# Substitutions in a minibinder against a nuclear transport factor 2 family protein

The target is a nuclear transport factor 2 family protein from Actinomycetes.

Target sequence: MLFAALVTAGCGAGSASGADAPKTDDRGEITQQIYRFYATMEDRQFDKLNTVLADGVVVKTPFGTTTGRDKVIAQTAEAAKQEDRAQHVVTNVLVDVNGDKATVRAFVDQLIGSSKTPQGKMGPQPTTTVSSLMRYEATKTPDGWRLSHIEGDVLWAAQAPAGQ

Starting binder, 71 residues: MTKKEKELIEDVELLMIQLKLQGGGEEEFKALKKKLEKLIKEYGFENNKDIKKIVEKKYEKFVKEMKKKSQ

A model of the two together, with the target as the first chain:
Amino acid sequence: MLFAALVTAGCGAGSASGADAPKTDDRGEITQQIYRFYATMEDRQFDKLNTVLADGVVVKTPFGTTTGRDKVIAQTAEAAKQEDRAQHVVTNVLVDVNGDKATVRAFVDQLIGSSKTPQGKMGPQPTTTVSSLMRYEATKTPDGWRLSHIEGDVLWAAQAPAGQ
Amino acid sequence: MTKKEKELIEDVELLMIQLKLQGGGEEEFKALKKKLEKLIKEYGFENNKDIKKIVEKKYEKFVKEMKKKSQ
């Protein structure tokens, strides 16, 4: 409301260039960063996380807290060596923006399967599915929104029967 | 296995899935081990040698597989 009026209202208020385009859709940009977080991990393009994660990002898990963008990227790259393919489905994204900070809640479903399926063939069903309630924080930097906190709780999981 | 024993094993496997997805090294393996010991106690199985052995074997197999894939 107020910041949108400030952004679009220039000194020459009758100018078409001053009022035409929203320069920022904060909720959309933050949602895109969440999608990029998962897509970048799925594509194994870990260096691109430098434009997604804040410098001081915090990731909290049941096994500890990792602080700092470089450390988070390194940990994510190590996880990818497990050769499992994970597809992330992000839904019900609720973004609450307050100035240059935001909180986000979303459901994220992970479909985990073998990365050894030959290209171009349908793979076996996922061996594991995991549904989580994820919470993020984001902060606006001069270069755009960045994720500054990532935390989640597993809600459901399903696994293939033992003995395959 | 009893219903409670199955529930424990499911919780154990869930923690292992979470660590696998996150990645990690020795510090995270130690944190996992502590959580498994806590789960055994919370389920009332602290004095159940058979269940503790099952969980320990699962832990050892998980750590070996994680380390094998990390090189």

All structures, and the effects of all substitutions, are computed predictions rather than measurements.

## Q18M

Binder Gln18, in helix 1, rests against target Phe63 and Val154. With methionine here, the modelled interface improves, and this variant becomes the working design. Met18 keeps both partners, probably suiting their nonpolar side chains better than an amide does. Elsewhere, binder Ile17 gains contact with target Ile112, while binder Lys69 loses a hydrogen bond to the target's Gln82 backbone.

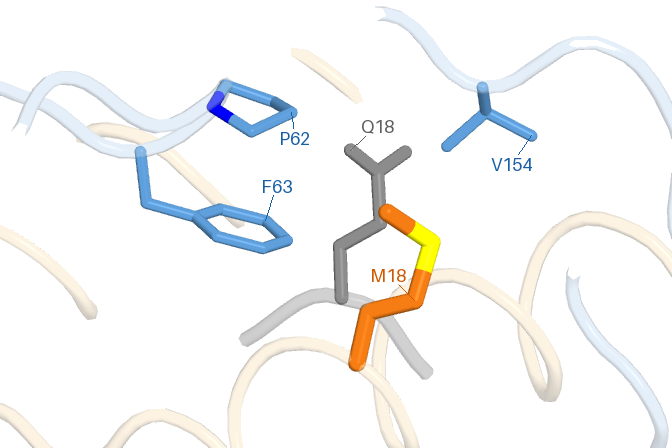
Q18M near target Pro62, Phe63 and Val154, with the old side chain gray, the new one orange and target residues blue. These views use one predicted model apiece and draw its polar contacts as dashes; the discussion ignores those that don't recur across predictions.

## L19V and L21Y

In binder helix 1, Leu19 touches target Phe63, and Leu21 meets target Ala86 and Ile112. Computed binding goes down sharply when both are replaced. Val19 still reaches Phe63, while Tyr21 trades Ala86 for target Thr128, and neighboring contacts are lost. Tyrosine's bulk or valine's weaker helix preference could be responsible.

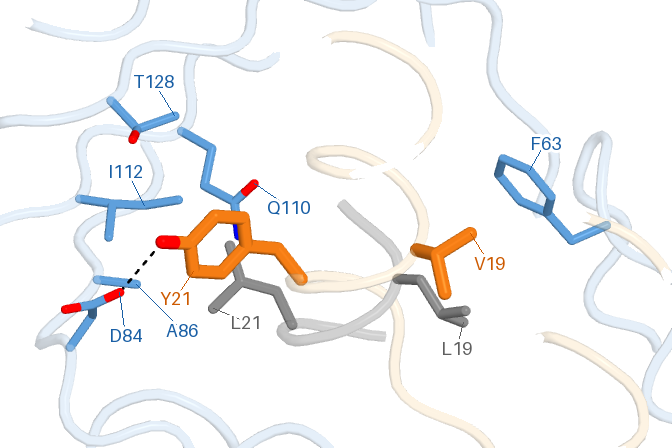
L21Y and L19V with target Phe63, Ala86, Ile112 and Thr128.

## E10N

Binder Glu10, in helix 1, only grazes target Gln159. Asparagine leaves predicted binding essentially unchanged and is not kept. Asn10 is equally peripheral, suggesting that the negative charge contributes little.

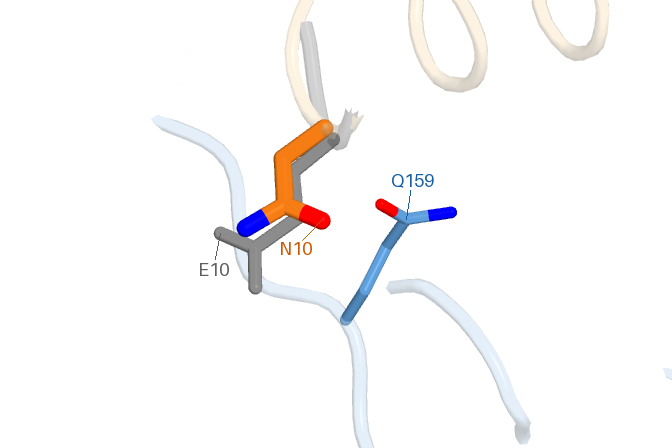
E10N beside target Gln159.

## L14I

Leu14 of binder helix 1 lies against target Ala157. The isoleucine variant is about as likely to bind, by the model, and is not adopted. Ile14 adds target Ala158 and Gln159, but binder Lys69 loses its salt bridge to target Glu83. The gains and losses may offset each other.

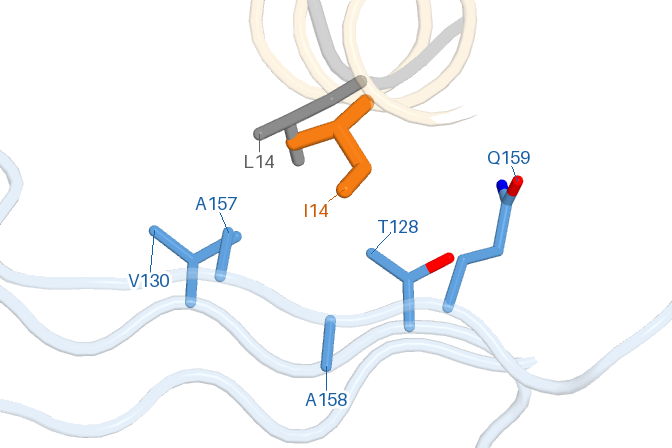
L14I with target Ala157, Ala158 and Gln159.

## G23F

Binder Gly23, in the loop after helix 1, hydrogen-bonds through its backbone to target Gln75. Phenylalanine makes a far poorer predicted binder. The ring reaches target Val59, Val72, Gln75 and Thr76, but the hydrogen bond disappears and helix 1 contacts rearrange. The loop may depend on glycine's small size or backbone freedom.

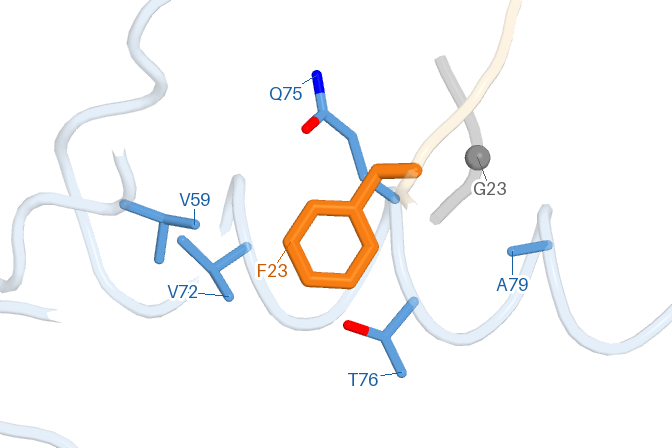
G23F among target Val59, Val72, Gln75 and Thr76.

## K20T

From binder helix 1, Lys20 touches target Gln82 and forms a salt bridge with target Asp84. Threonine is expected to hurt binding. Thr20 retains only Gln82, and the likely cost is that a short, neutral side chain cannot pair with the acidic target loop.

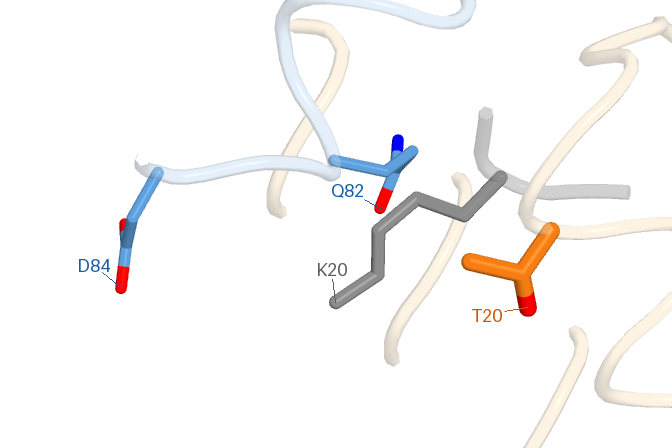
K20T with target Gln82 and Asp84.

## E10Y and L15M

Both substitutions lie in binder helix 1, where Glu10 skims target Gln159 and Leu15 presses against target Phe63. The modelled interface deteriorates. Tyr10 contacts Gln159 and hydrogen-bonds to the backbone of target Ala157 and Ala158, whereas Met15 scarcely reaches Phe63. Looser packing around that ring may outweigh the new bonds, though neither substitution is tested alone.

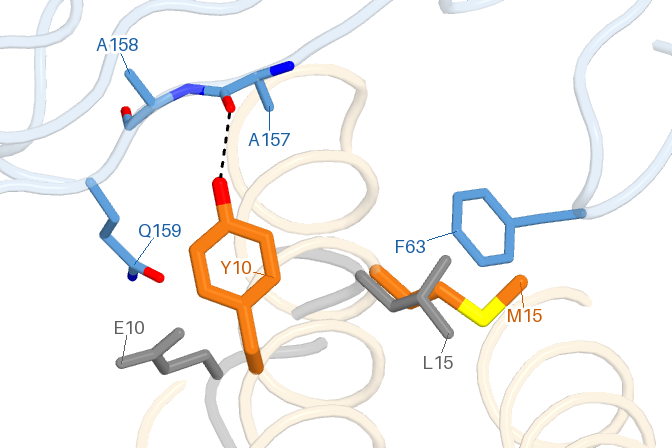
E10Y and L15M with target Phe63, Ala157, Ala158 and Gln159.

## E13H and G24S

The binder's helix 1 residue Glu13 and loop residue Gly24 make only glancing contact with target Gln159 and Gln75, respectively. This variant is less likely to bind, by the model. His13 stays marginal and Ser24 brushes target Glu78, while binder Lys69 loses its salt bridge to target Glu83. The contacts of the new residues offer no clear explanation.

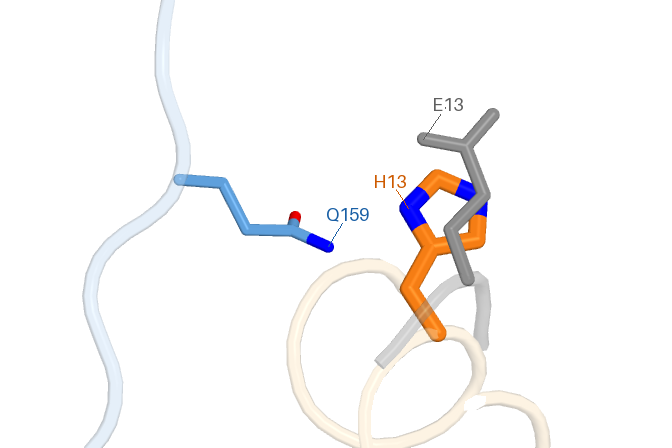
E13H beside target Gln159.

## E10D and S70D

Binder Glu10 sits just within reach of target Gln159, and binder Ser70, in helix 3, touches target Glu78. With aspartate at both positions, computed binding goes down. Asp10 has no stable partner, and Asp70 brings a negative charge close to Glu78. Repulsion there is the likelier cause, since position 10 tolerates asparagine.

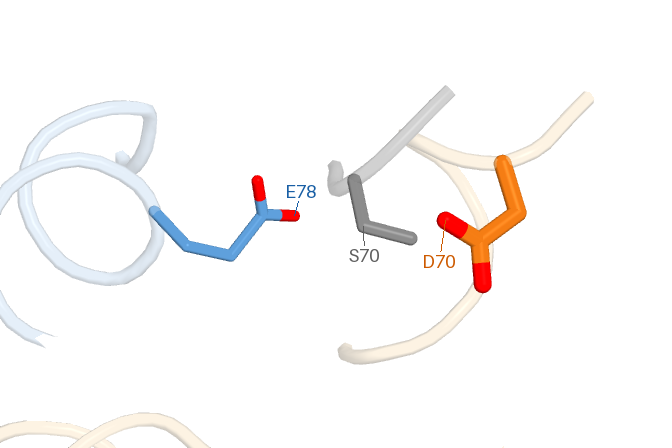
S70D near target Glu78, with the old binder superimposed on the new pose.

## E10S

Serine replaces binder Glu10 at its faint contact with target Gln159. Computed binding holds about level, and the working design still carries only Q18M. Ser10 forms a hydrogen bond to Gln159, but a bond at the edge of an interface competes with water and probably adds little.

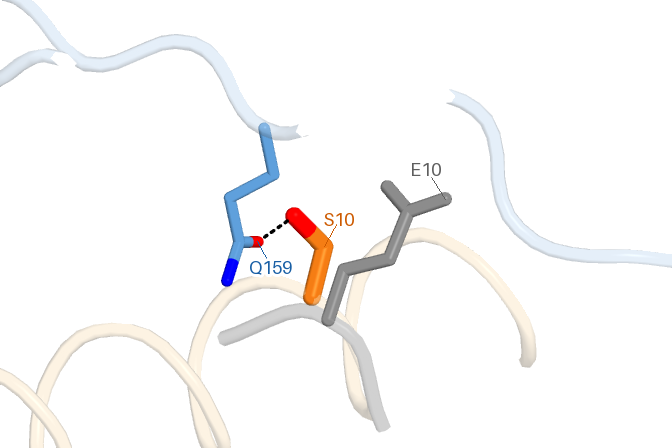
E10S beside target Gln159.

## G24Y and A31F

Gly24 in the binder loop hardly meets target Gln75, while Ala31 in binder helix 2 sits against target Phe63. Two aromatic replacements make the variant much less likely to bind, by the model. The binder cannot be placed reliably, so its new contacts are unknown. Crowding near Phe63 or distortion of the loop is plausible.

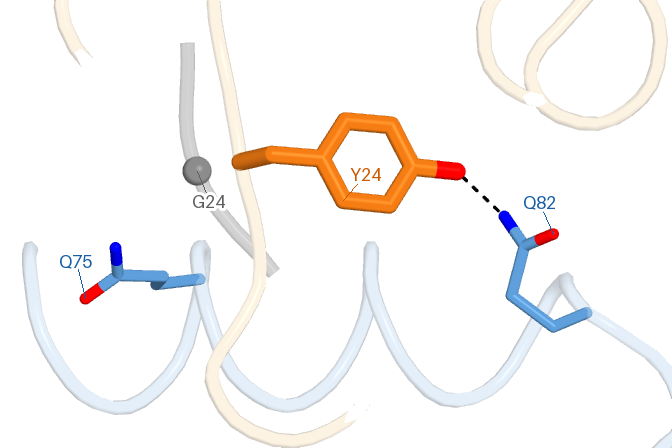
G24Y with target Gln75 and Gln82.

## K20R and Q22V

Near the end of binder helix 1, Lys20 contacts target Gln82 and pairs with target Asp84, while Gln22 touches and hydrogen-bonds to target Thr61. Together the substitutions give a better predicted binder, and both join Q18M in the working design.

Arg20 keeps Gln82 and moves its salt bridge to target Glu83, which binder Lys69 gives up. Val22 stays against Thr61, and its backbone hydrogen-bonds to target Gln75. Binder Ile17, Met18 and Leu21 gain contact with target Gln159, Pro62 and Val130, respectively. A compact valine may let the helix settle while arginine preserves charge pairing, but their contributions cannot be separated.

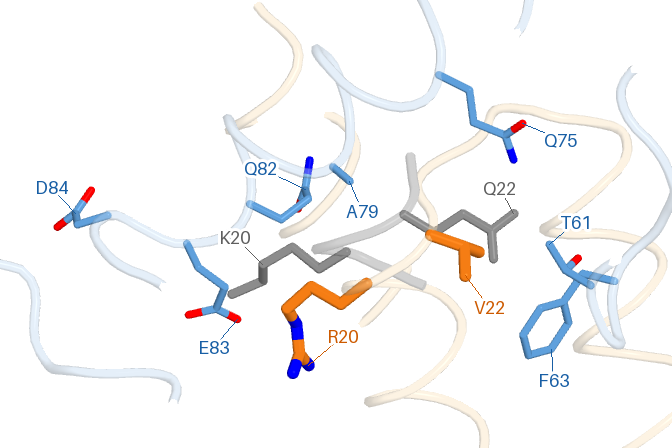
Q22V and K20R with target Thr61, Gln75, Gln82, Glu83 and Asp84.

## V22L and E28T

Binder Val22 engages target Thr61 and Gln75, and Glu28 in binder helix 2 flanks target Phe63. These substitutions are expected to hurt binding. Leu22 touches Thr61 and Phe63, and Thr28 remains on Phe63, but the binder backbone at positions 22 and 23 no longer bonds to Gln75. The larger leucine may displace the helix end, although Thr28 could also contribute.

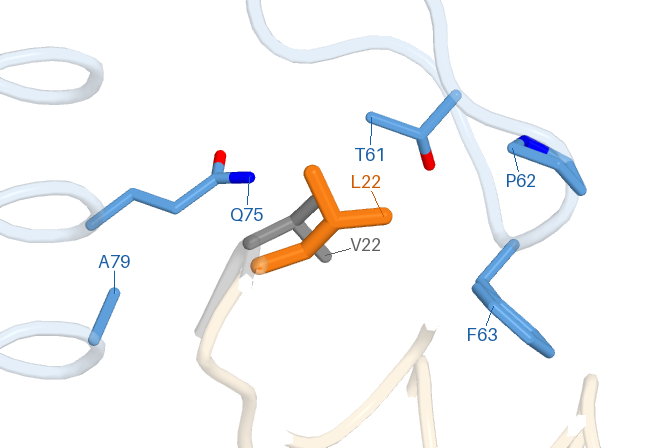
V22L with target Thr61, Phe63 and Gln75.

## G23Y and E65H

Binder Gly23 supplies a backbone hydrogen bond to target Gln75, while Glu65 in binder helix 3 only skirts target Gln82. The modelled interface deteriorates greatly. Tyr23 lies against target Glu78 and Ala79, His65 finds no lasting partner, and both backbone bonds to Gln75 vanish. Given the G23F result, replacing glycine is the likelier cause.

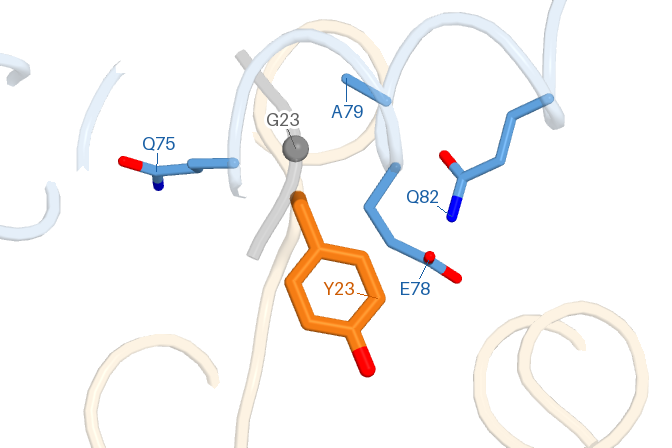
G23Y with target Gln75, Glu78, Ala79 and Gln82.

## K69Q

Lys69, in binder helix 3, lies along target Gln82 and hydrogen-bonds to its backbone. Computed binding drops steeply with glutamine. Gln69 still touches Gln82 but lacks the hydrogen bond, and binder Met66 and Ser70 also lose theirs to that residue. Lysine's reach and charged tip may hold this polar network together.

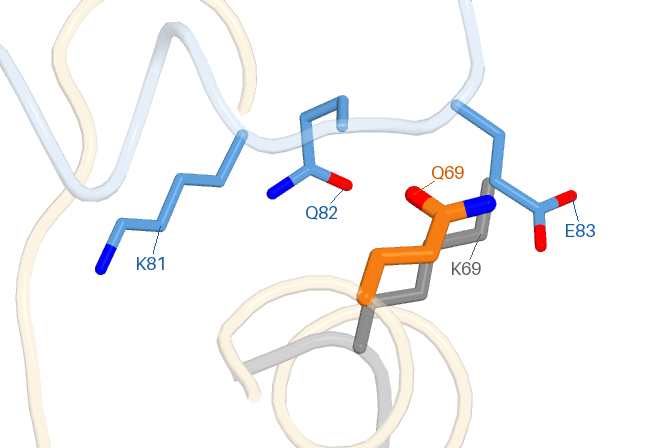
K69Q with target Lys81, Gln82 and Glu83.

## L19F and G23H

Binder Leu19 contacts target Phe63, and the backbone of binder Gly23 bonds to target Gln75. Replacing both yields a much poorer predicted binder. Phe19 stays on Phe63, while His23 gives up Gln75 to touch target Ala79 and hydrogen-bond to target Gln82, which binder Arg20 no longer contacts. Bulk at position 23 again seems disruptive, though Phe19 may add to the loss.

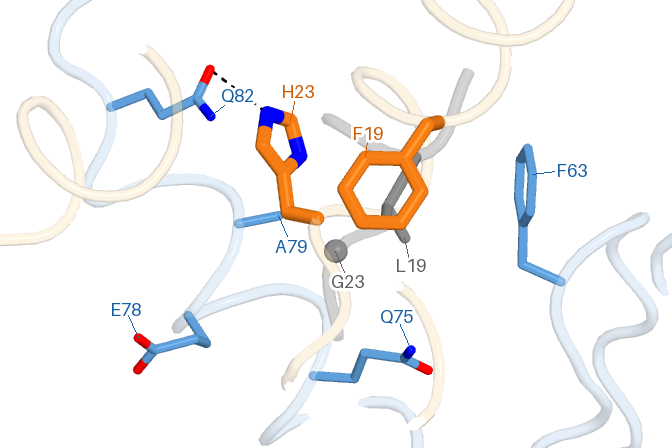
G23H and L19F with target Phe63, Gln75, Ala79 and Gln82.

## L21V and E28R

Binder Leu21 spans target Ile112 and Val130, and binder Glu28 borders target Phe63. By the model, this variant is far less likely to bind. Val21 retains only Val130, Arg28 adds a hydrogen bond to target Gln75, and the binder shifts, losing the bond from its Val22 backbone to Gln75. Reduced hydrophobic reach and competition for Gln75 are both possible causes.

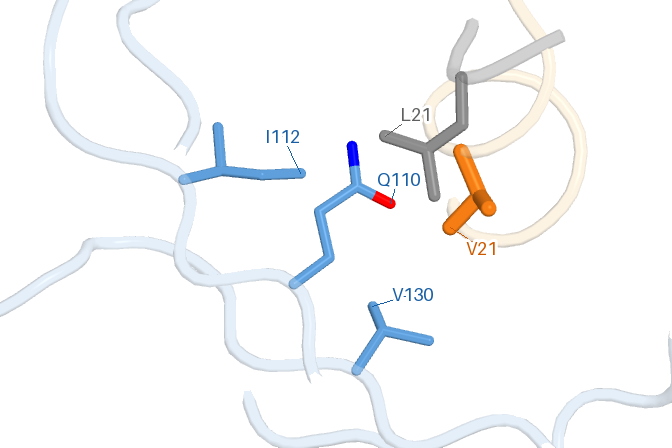
L21V with target Gln110, Ile112 and Val130.

## R20I and L32Y

Binder Arg20 touches target Gln82 and pairs with target Glu83, while Leu32 in binder helix 2 rests on target Phe63. The double substitution is expected to hurt binding severely, and the complex is too uncertain for contacts to be assigned. Isoleucine cannot form a salt bridge and tyrosine might crowd Phe63, but either explanation is tentative.

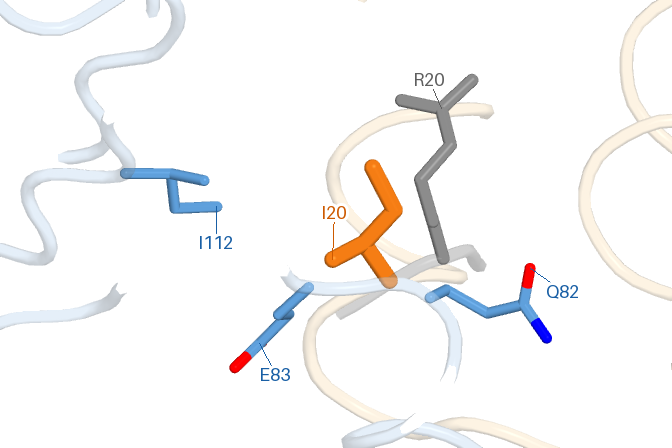
R20I with target Gln82, Glu83 and Ile112.

## L19F and S70D

Binder Leu19 adjoins target Phe63, and binder Ser70 now hydrogen-bonds to target Glu78 and Gln82 and, through its backbone, to target Lys81. Computed binding falls markedly in this variant. Phe19 maintains contact with Phe63, but Asp70 loses those bonds and sits near the like-charged Glu78. Repulsion would fit both S70D variants, although neither isolates that substitution.

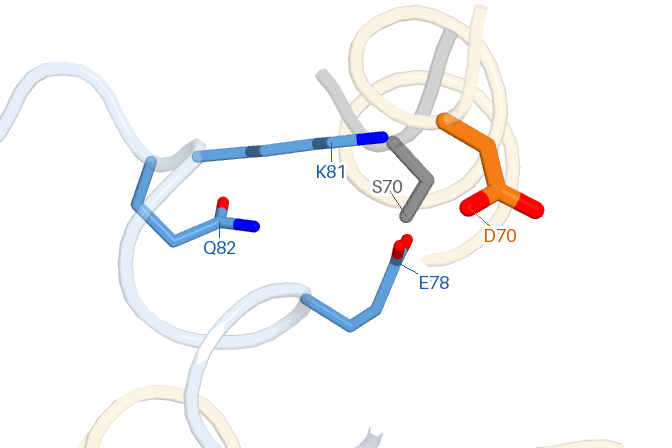
S70D with target Glu78, Lys81 and Gln82.

## Q18M, K20R and Q22V combined

The best design overall carries Q18M, K20R and Q22V. It is a far better predicted binder than the starting design, and its interface is modelled with confidence.

Final sequence: MTKKEKELIEDVELLMIMLRLVGGGEEEFKALKKKLEKLIKEYGFENNKDIKKIVEKKYEKFVKEMKKKSQ

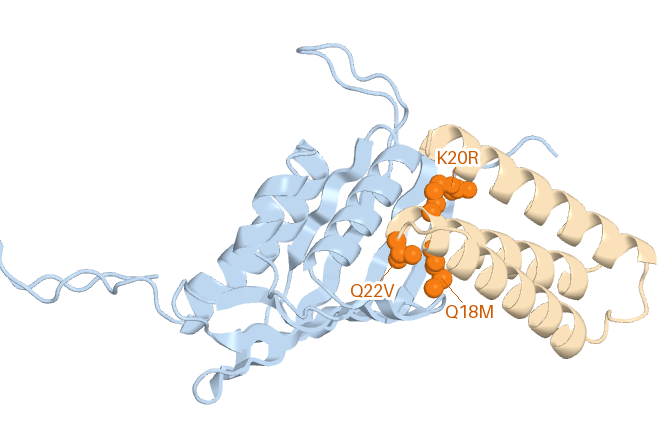
The whole final complex, with the target pale blue, the binder pale orange and side chains that differ from the start as orange spheres.

## What the predictions favor for this target

The predictions favor a largely nonpolar cradle around target Phe63, formed by binder Leu15, Met18 and Leu19 in helix 1 and Glu28, Ala31, Leu32 and Lys35 in helix 2. Methionine is preferred to glutamine at position 18, where it also reaches target Pro62 and Val154. Aliphatic side chains cover the target's strands, with binder Ile17 on Thr128 and Gln159 and binder Leu21 on Ile112 and Val130.

At the end of binder helix 1, the favored arrangement is a compact Val22 followed by Gly23, both offering their backbones to target Gln75. A long, positive side chain at binder position 20 suits target Glu83 or Asp84. In binder helix 3, Lys69 appears important for the hydrogen bonds that it, Met66 and Ser70 make to target Gln82.

The predictions argue against rings at binder position 23, loss of positive charge at 20 and glutamine at 69. On evidence from paired substitutions only, they also disfavor aspartate at 70 and aromatic residues at 19, 21, 24, 31 or 32. Extra contacts from binder positions 10 and 14 to the target segment from Ala157 to Gln159 bring no clear predicted gain, so preserving the central packing and polar anchors appears to matter more than extending the edge.